Antibody Fv against the ALG13 subunit of UDP-N-acetylglucosamine transferase

The target is the UDP-N-acetylglucosamine transferase subunit ALG13 from Cacopsylla melanoneura, possibly one domain of it: MKIERGATPLFACNLQPWYLKKKTHEIKDFKMALSQVLVTVGTTNFDDLIDKTQSDEVLQILKSKGCKKLIIQFGNGQIEPHVKHNSDDFTVDSYDYKSSLADDIKSSDLVISHAGAGTSLEVLEAGKLLVTVVNESLMDNHQLELAKKFYEQGYSLYCVPNDLPVTLKSLTPTKIKQLKPFPPSSTYKFNDYLENVLGFSQIK

The starting binder is an antibody Fv with two chains, VH and VL, each numbered sequentially from its first residue: VH: EVQLQQSGAELVRAGSSVKMSCKASGYTFTDYYMNWVKQRPGQGLEWIGYIRPDNDITKYNEKFKGKTTLTVDKSSSTAYMQLRSLTSEDSAVYFCARRPITTTVPGLDYWGQGTTLTVSS VL: DIQMTQTTSSLSASLGDRVTISCRASQDIKDVLNWYQQKPDGTVSLLIYYADELHSGVPSRFSGSGSGTDYSLTISNLEQEDIATYFCQQHYYGPLTFGGGTKLEIK

No binding has been measured here; the structures and the effects of the edits are both output of a structure prediction model.

Trial 1 makes one edit in CDR-H2, VH Y50K. Predicted affinity increases, and the edit is carried forward. In the starting design VH Tyr50 only grazes the target's Glu80 and Asp96. Lys50 forms a salt bridge with Glu80. The likely reason is charge: a positive side chain suits this acidic part of the target better than a neutral ring.

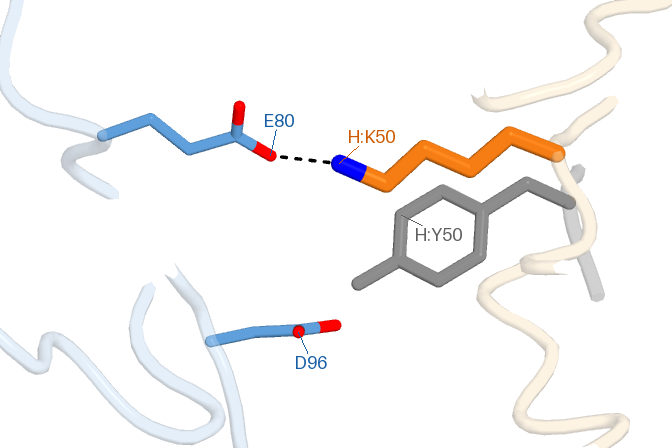
VH Y50K in close-up, with the old side chain in gray, the new one in orange, and the target's Glu80 and Asp96 in blue. Each close-up shows one of several predicted models, with close polar atoms joined by dashes; the discussion ignores those that don't recur across predictions.

Trial 2 pairs VH T102S in CDR-H3 with VL D52N in CDR-L2. Predicted binding is unchanged, so the working design stays as it was. VH Thr102 has only a slight contact with the target's Ser94, and Ser102 has no steady one. VL Asp52 forms a salt bridge with the target's Lys84; Asn52, which has no charge, keeps only a light touch there. That salt bridge may count for little in the prediction, though a paired trial cannot rule out two effects that cancel.

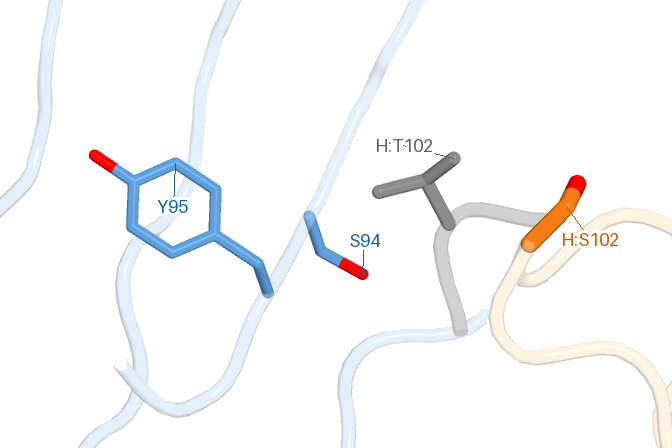
VH T102S in close-up, with the target's Ser94 and Tyr95.

Trial 3 shortens two side chains, with VH I57V in CDR-H2 and VH P106A in CDR-H3. The pair is computed to be neutral, and neither edit is kept. VH Ile57 rests against the target's Tyr97, while Val57 makes only slight contact with Asp96. VH Pro106 sits against the target's His82, and Ala106 reaches nothing steadily. Both hydrophobic contacts appear to be minor ones, since trimming them together changes so little.

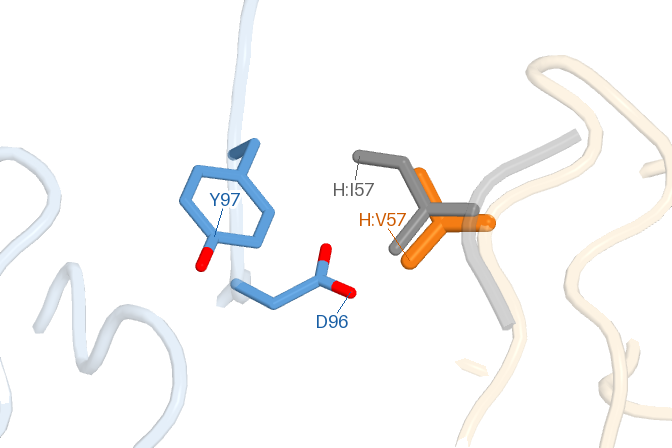
VH I57V in close-up, with the target's Asp96 and Tyr97.

Trial 4 replaces two arginines, with VH R52N in CDR-H2 and VH R99K in CDR-H3. This is a large predicted gain, and both edits join the working design. VH Arg52 has a salt bridge with the target's Asp96 and a hydrogen bond to the backbone of Tyr97; Asn52 keeps just a hydrogen bond to Asp96. VH Arg99 has a salt bridge with Glu80. Lys99 keeps it and adds a hydrogen bond and packing against His82. The richer contacts at position 99 are the likelier source of the gain, but the trial does not separate the two edits.

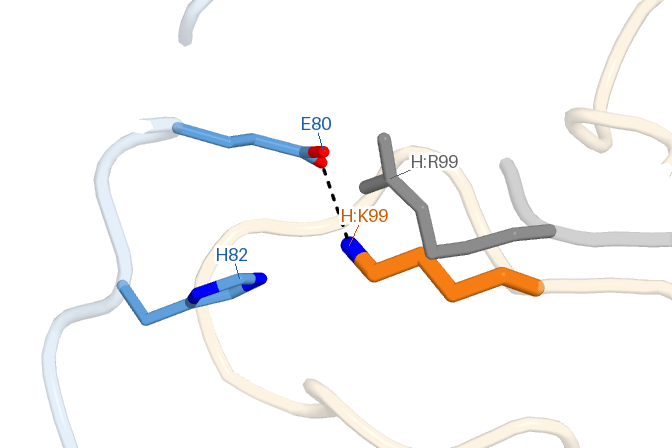
VH R99K in close-up, with the target's Glu80 and His82.

Trial 5 tests VH T103R alone, in CDR-H3. The edit is predicted to impair binding severely, and it is dropped. VH Thr103 is held by a backbone-to-backbone hydrogen bond with the target's Val83 and a side-chain hydrogen bond to the backbone of Val92, and it lies against Val92 and Asp93. Arg103 loses all of this and only brushes His85 and Ser94. VL Tyr92 also loses its packing against Asp51. Arginine is probably too bulky for a place that holds a small threonine.

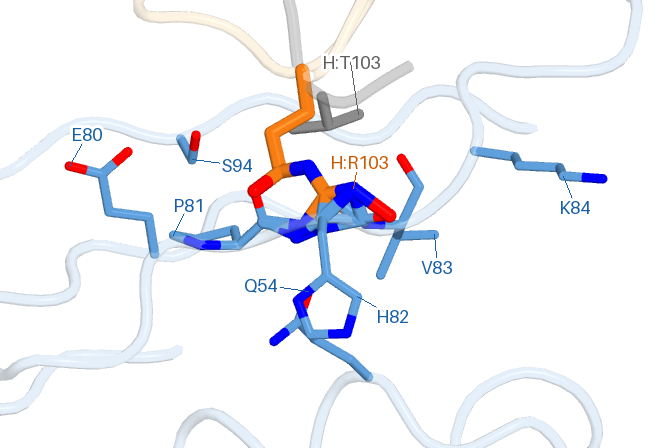
VH T103R in close-up, with the target's Gln54, Glu80, Pro81, His82, Val83, Lys84 and Ser94.

Trial 6 combines VL Y50S in CDR-L2 with VL P95A in CDR-L3. Predicted affinity decreases sharply, and the working design stands. VL Tyr50 covers the target's His82, Val83 and Lys84 and hydrogen-bonds to the backbone of His82 and Lys84. Ser50 keeps contact with Lys84 alone. VL Pro95 has only a faint contact with Gln78, which Ala95 loses. VH Lys99 also lets go of His82, while VL Asp31 gains a salt bridge with Lys84. The loss of the large aromatic ring is the plausible main cause, though the edits are not tested apart.

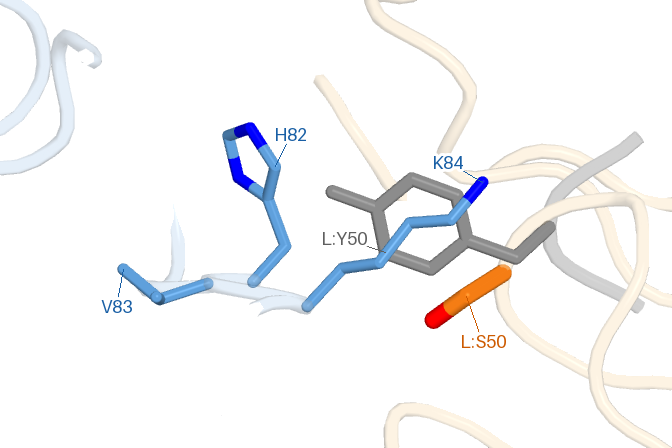
VL Y50S in close-up, with the target's His82, Val83 and Lys84.

Trial 7 returns to the same CDR-L2 position with VL Y50R alone. Predicted binding is reduced, and the edit is not kept. Arg50 still hydrogen-bonds to the backbone of the target's His82 and lies against Lys84, but its contact with Val83 is gone. Elsewhere, VL Asp52 loses its salt bridge with Lys84 and VH Lys99 loses its salt bridge with Glu80, while VH Tyr33 gains contact with Asp96. A likely reason is that a positive charge is a poor neighbor for Lys84.

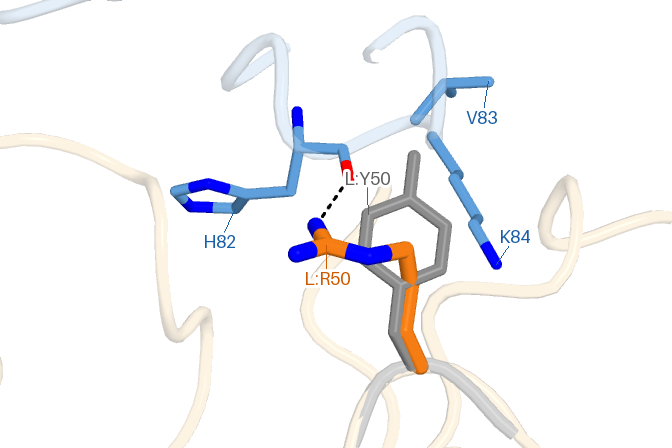
VL Y50R in close-up, with the old binder laid onto the new pose and the target's His82, Val83 and Lys84 shown.

Trial 8 changes two neighbors in CDR-L3, VL Y92F and VL Y93D. Together they are computed to be unfavorable, and the working design is unchanged. VL Tyr92 has a hydrogen bond to the target's Asp51; Phe92 lacks the hydroxyl and only grazes Gln54. VL Tyr93 rests on Gln78 and Ile79, whereas Asp93 ends up near Asp51, where two negative charges would be expected to repel. VL Gly94 also loses its backbone pairing with Gln78. The share of each edit stays unknown.

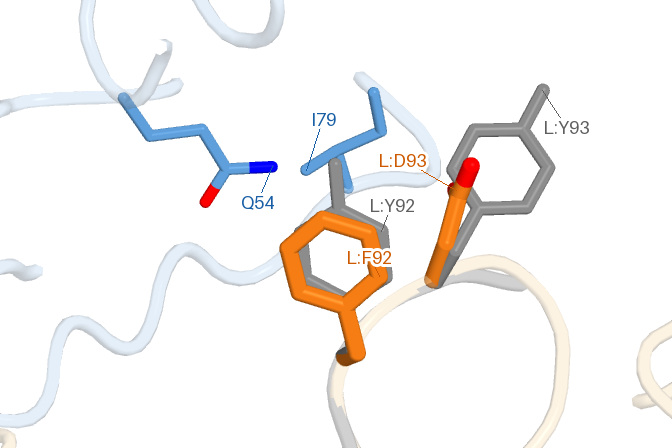
VL Y92F and VL Y93D in close-up, with the old binder laid onto the new pose and the target's Gln54 and Ile79 shown.

Trial 9 joins VH I57L in CDR-H2 to VL Y92F in CDR-L3. The result is a large predicted loss, and neither edit is retained. VH Leu57 still lies against the target's Tyr97 and also meets Asp96, so its contacts show no obvious harm. VL Phe92 moves onto Ile79 and gives up the hydrogen bond to Asp51. That lost polar contact is the more visible cost, but the pairing leaves the cause open.

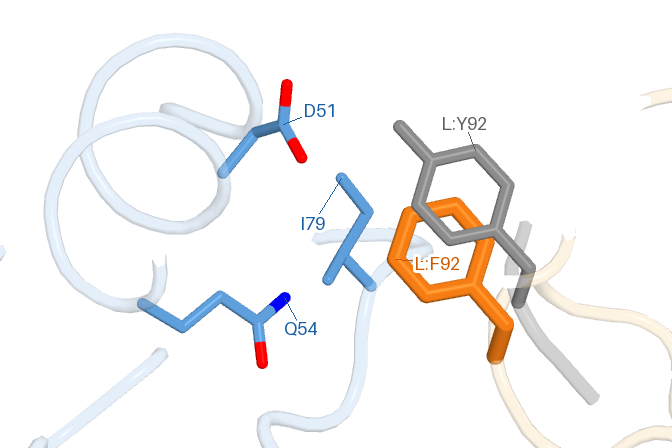
VL Y92F in close-up, with the target's Asp51, Gln54 and Ile79.

Trial 10 places two serines in VH, N52S in CDR-H2 and T104S in CDR-H3. Predicted binding is unchanged, and the working design stays. VH Asn52 loses its hydrogen bond to the target's Asp96 on becoming Ser52. VH Thr104 sits against Asn86, while Ser104 makes only light contact with Val83 and His85. VH Thr103 gains packing against His82, which may offset part of what is lost.

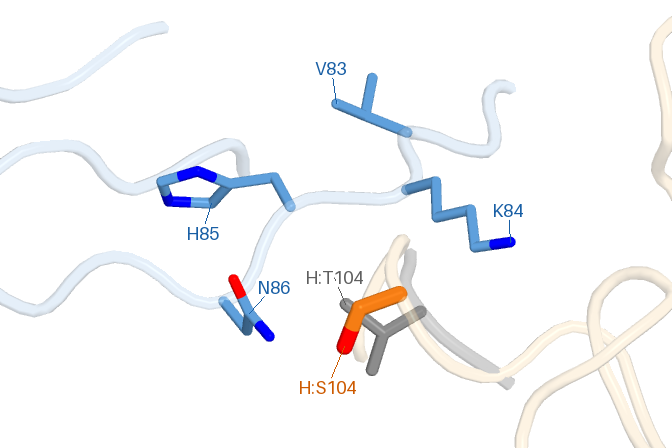
VH T104S in close-up, with the target's Val83, Lys84, His85 and Asn86.

Trial 11 brings in two larger aromatic side chains, VH I57F in CDR-H2 and VL Y50W in CDR-L2. Predicted binding is improved, and both edits are carried forward. VH Phe57 shifts from the target's Tyr97 to Asn76 and Asp96. VL Trp50 gives up the hydrogen bonds made by Tyr50 but still covers His82, Val83 and Lys84. VH Tyr33 gains a hydrogen bond to Asp96, and VH Thr103 gains packing against His82. Broad aromatic surface seems to suit these places, though either edit could be doing most of the work.

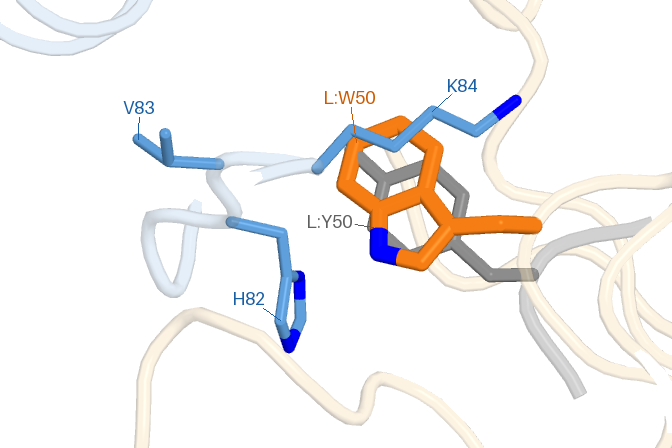
VL Y50W in close-up, with the target's His82, Val83 and Lys84.

Trial 12 pairs VH P106F in CDR-H3 with VL Y93L in CDR-L3. Predicted affinity decreases by a large margin, and both edits are set aside. VH Phe106 leaves the target's His82 for Pro81. VL Tyr93 touches Asp47, Gln78 and Ile79, but Leu93 keeps only Gln78. VH Asn55 also loses its hydrogen bond to Asp96, and VH Lys99 its packing against Glu80. Leucine's smaller surface may explain part of the loss; the rest cannot be assigned.

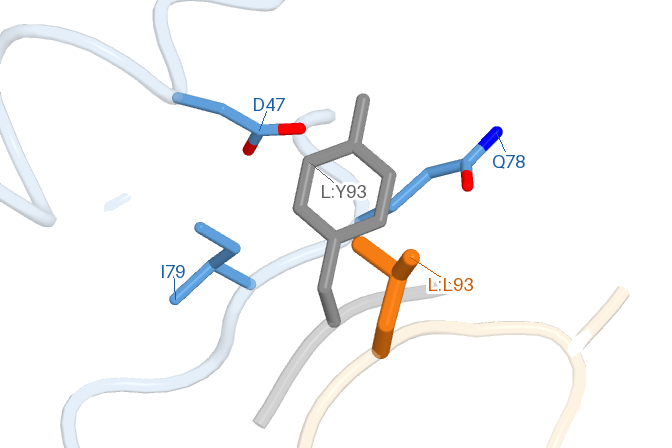
VL Y93L in close-up, with the target's Asp47, Gln78 and Ile79.

Trial 13 makes two adjacent CDR-H3 residues hydrophobic, VH T103L and VH T104I. The pair is predicted to impair binding strongly, and the working design holds. Leu103 keeps only its contact with the target's Val92, losing both hydrogen bonds and the packing against Pro81, His82 and Asp93. Ile104 merely skims Val83 and Asn86. Leucine cannot replace the side-chain hydrogen bond of threonine, which probably contributes to the loss.

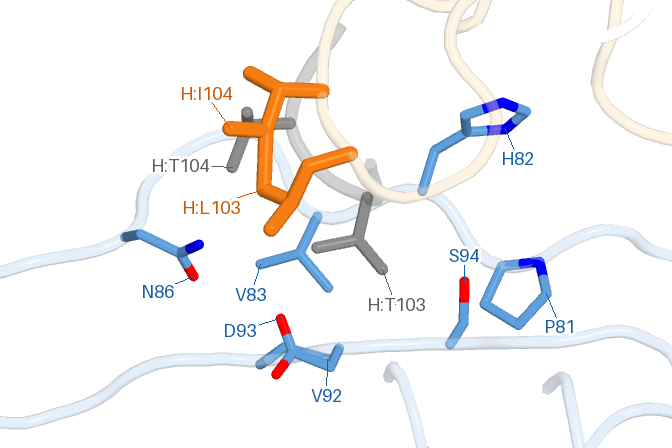
VH T103L and VH T104I in close-up, with the target's Pro81, His82, Val83, Asn86, Val92, Asp93 and Ser94.

Trial 14 combines VH T104I in CDR-H3 with VL G94R in CDR-L3. A large predicted loss follows, and neither edit is adopted. Ile104 stays against the target's Asn86. Arg94 keeps the backbone pairing with Gln78 and adds much: contact with Phe74, hydrogen bonds to the backbone of Gly75 and Gly77, and a salt bridge with Asp96. Meanwhile VH Asn52 and Asn55 lose their hydrogen bonds to Asp96, and VH Tyr33 its packing against Glu80. These contacts do not clearly explain so large a drop.

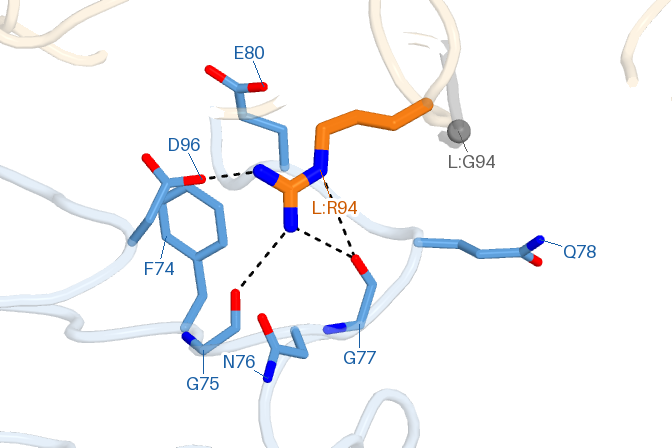
VL G94R in close-up, with the old binder laid onto the new pose and the target's Phe74, Gly75, Asn76, Gly77, Gln78, Glu80 and Asp96 shown.

The best design is therefore the one reached in trial 11, carrying VH Y50K + R52N + I57F + R99K and VL Y50W. Its predicted binding is far better than that of the starting design: VH: EVQLQQSGAELVRAGSSVKMSCKASGYTFTDYYMNWVKQRPGQGLEWIGKINPDNDFTKYNEKFKGKTTLTVDKSSSTAYMQLRSLTSEDSAVYFCARKPITTTVPGLDYWGQGTTLTVSS VL: DIQMTQTTSSLSASLGDRVTISCRASQDIKDVLNWYQQKPDGTVSLLIYWADELHSGVPSRFSGSGSGTDYSLTISNLEQEDIATYFCQQHYYGPLTFGGGTKLEIK

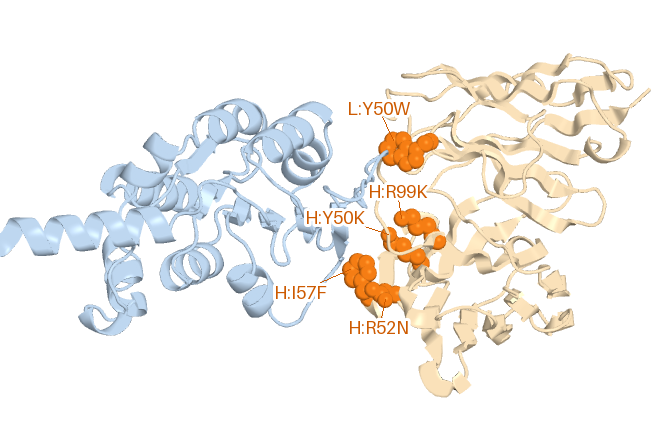
The whole final complex, with the target in pale blue, the binder in pale orange, and the side chains that differ from the start as orange spheres.

For this target, the predictions favor positive charge facing Glu80, supplied by lysine at VH 50 and VH 99; the support is clearest at position 50, which is tested alone. VL 50 favors a large aromatic side chain over His82, Val83 and Lys84. Arginine is unfavorable there by itself, and serine does badly in a pair. VH 103 favors threonine: arginine alone is very costly, and leucine appears only in a losing pair. Tyrosine is the safer choice at VL 92 and VL 93, and glycine at VL 94, although every change there is tested alongside another edit. VH 57 accepts phenylalanine in an improved pair and valine in a neutral one. Serine at VH 52 or VH 104, alanine at VH 106 and asparagine at VL 52 also appear in neutral pairs, so these positions look more forgiving. The main things to avoid are bulk at VH 103, positive charge beside Lys84 and, more tentatively, negative charge near Asp51. A new contact is not enough by itself, as VL Arg94 shows, if others are lost around it.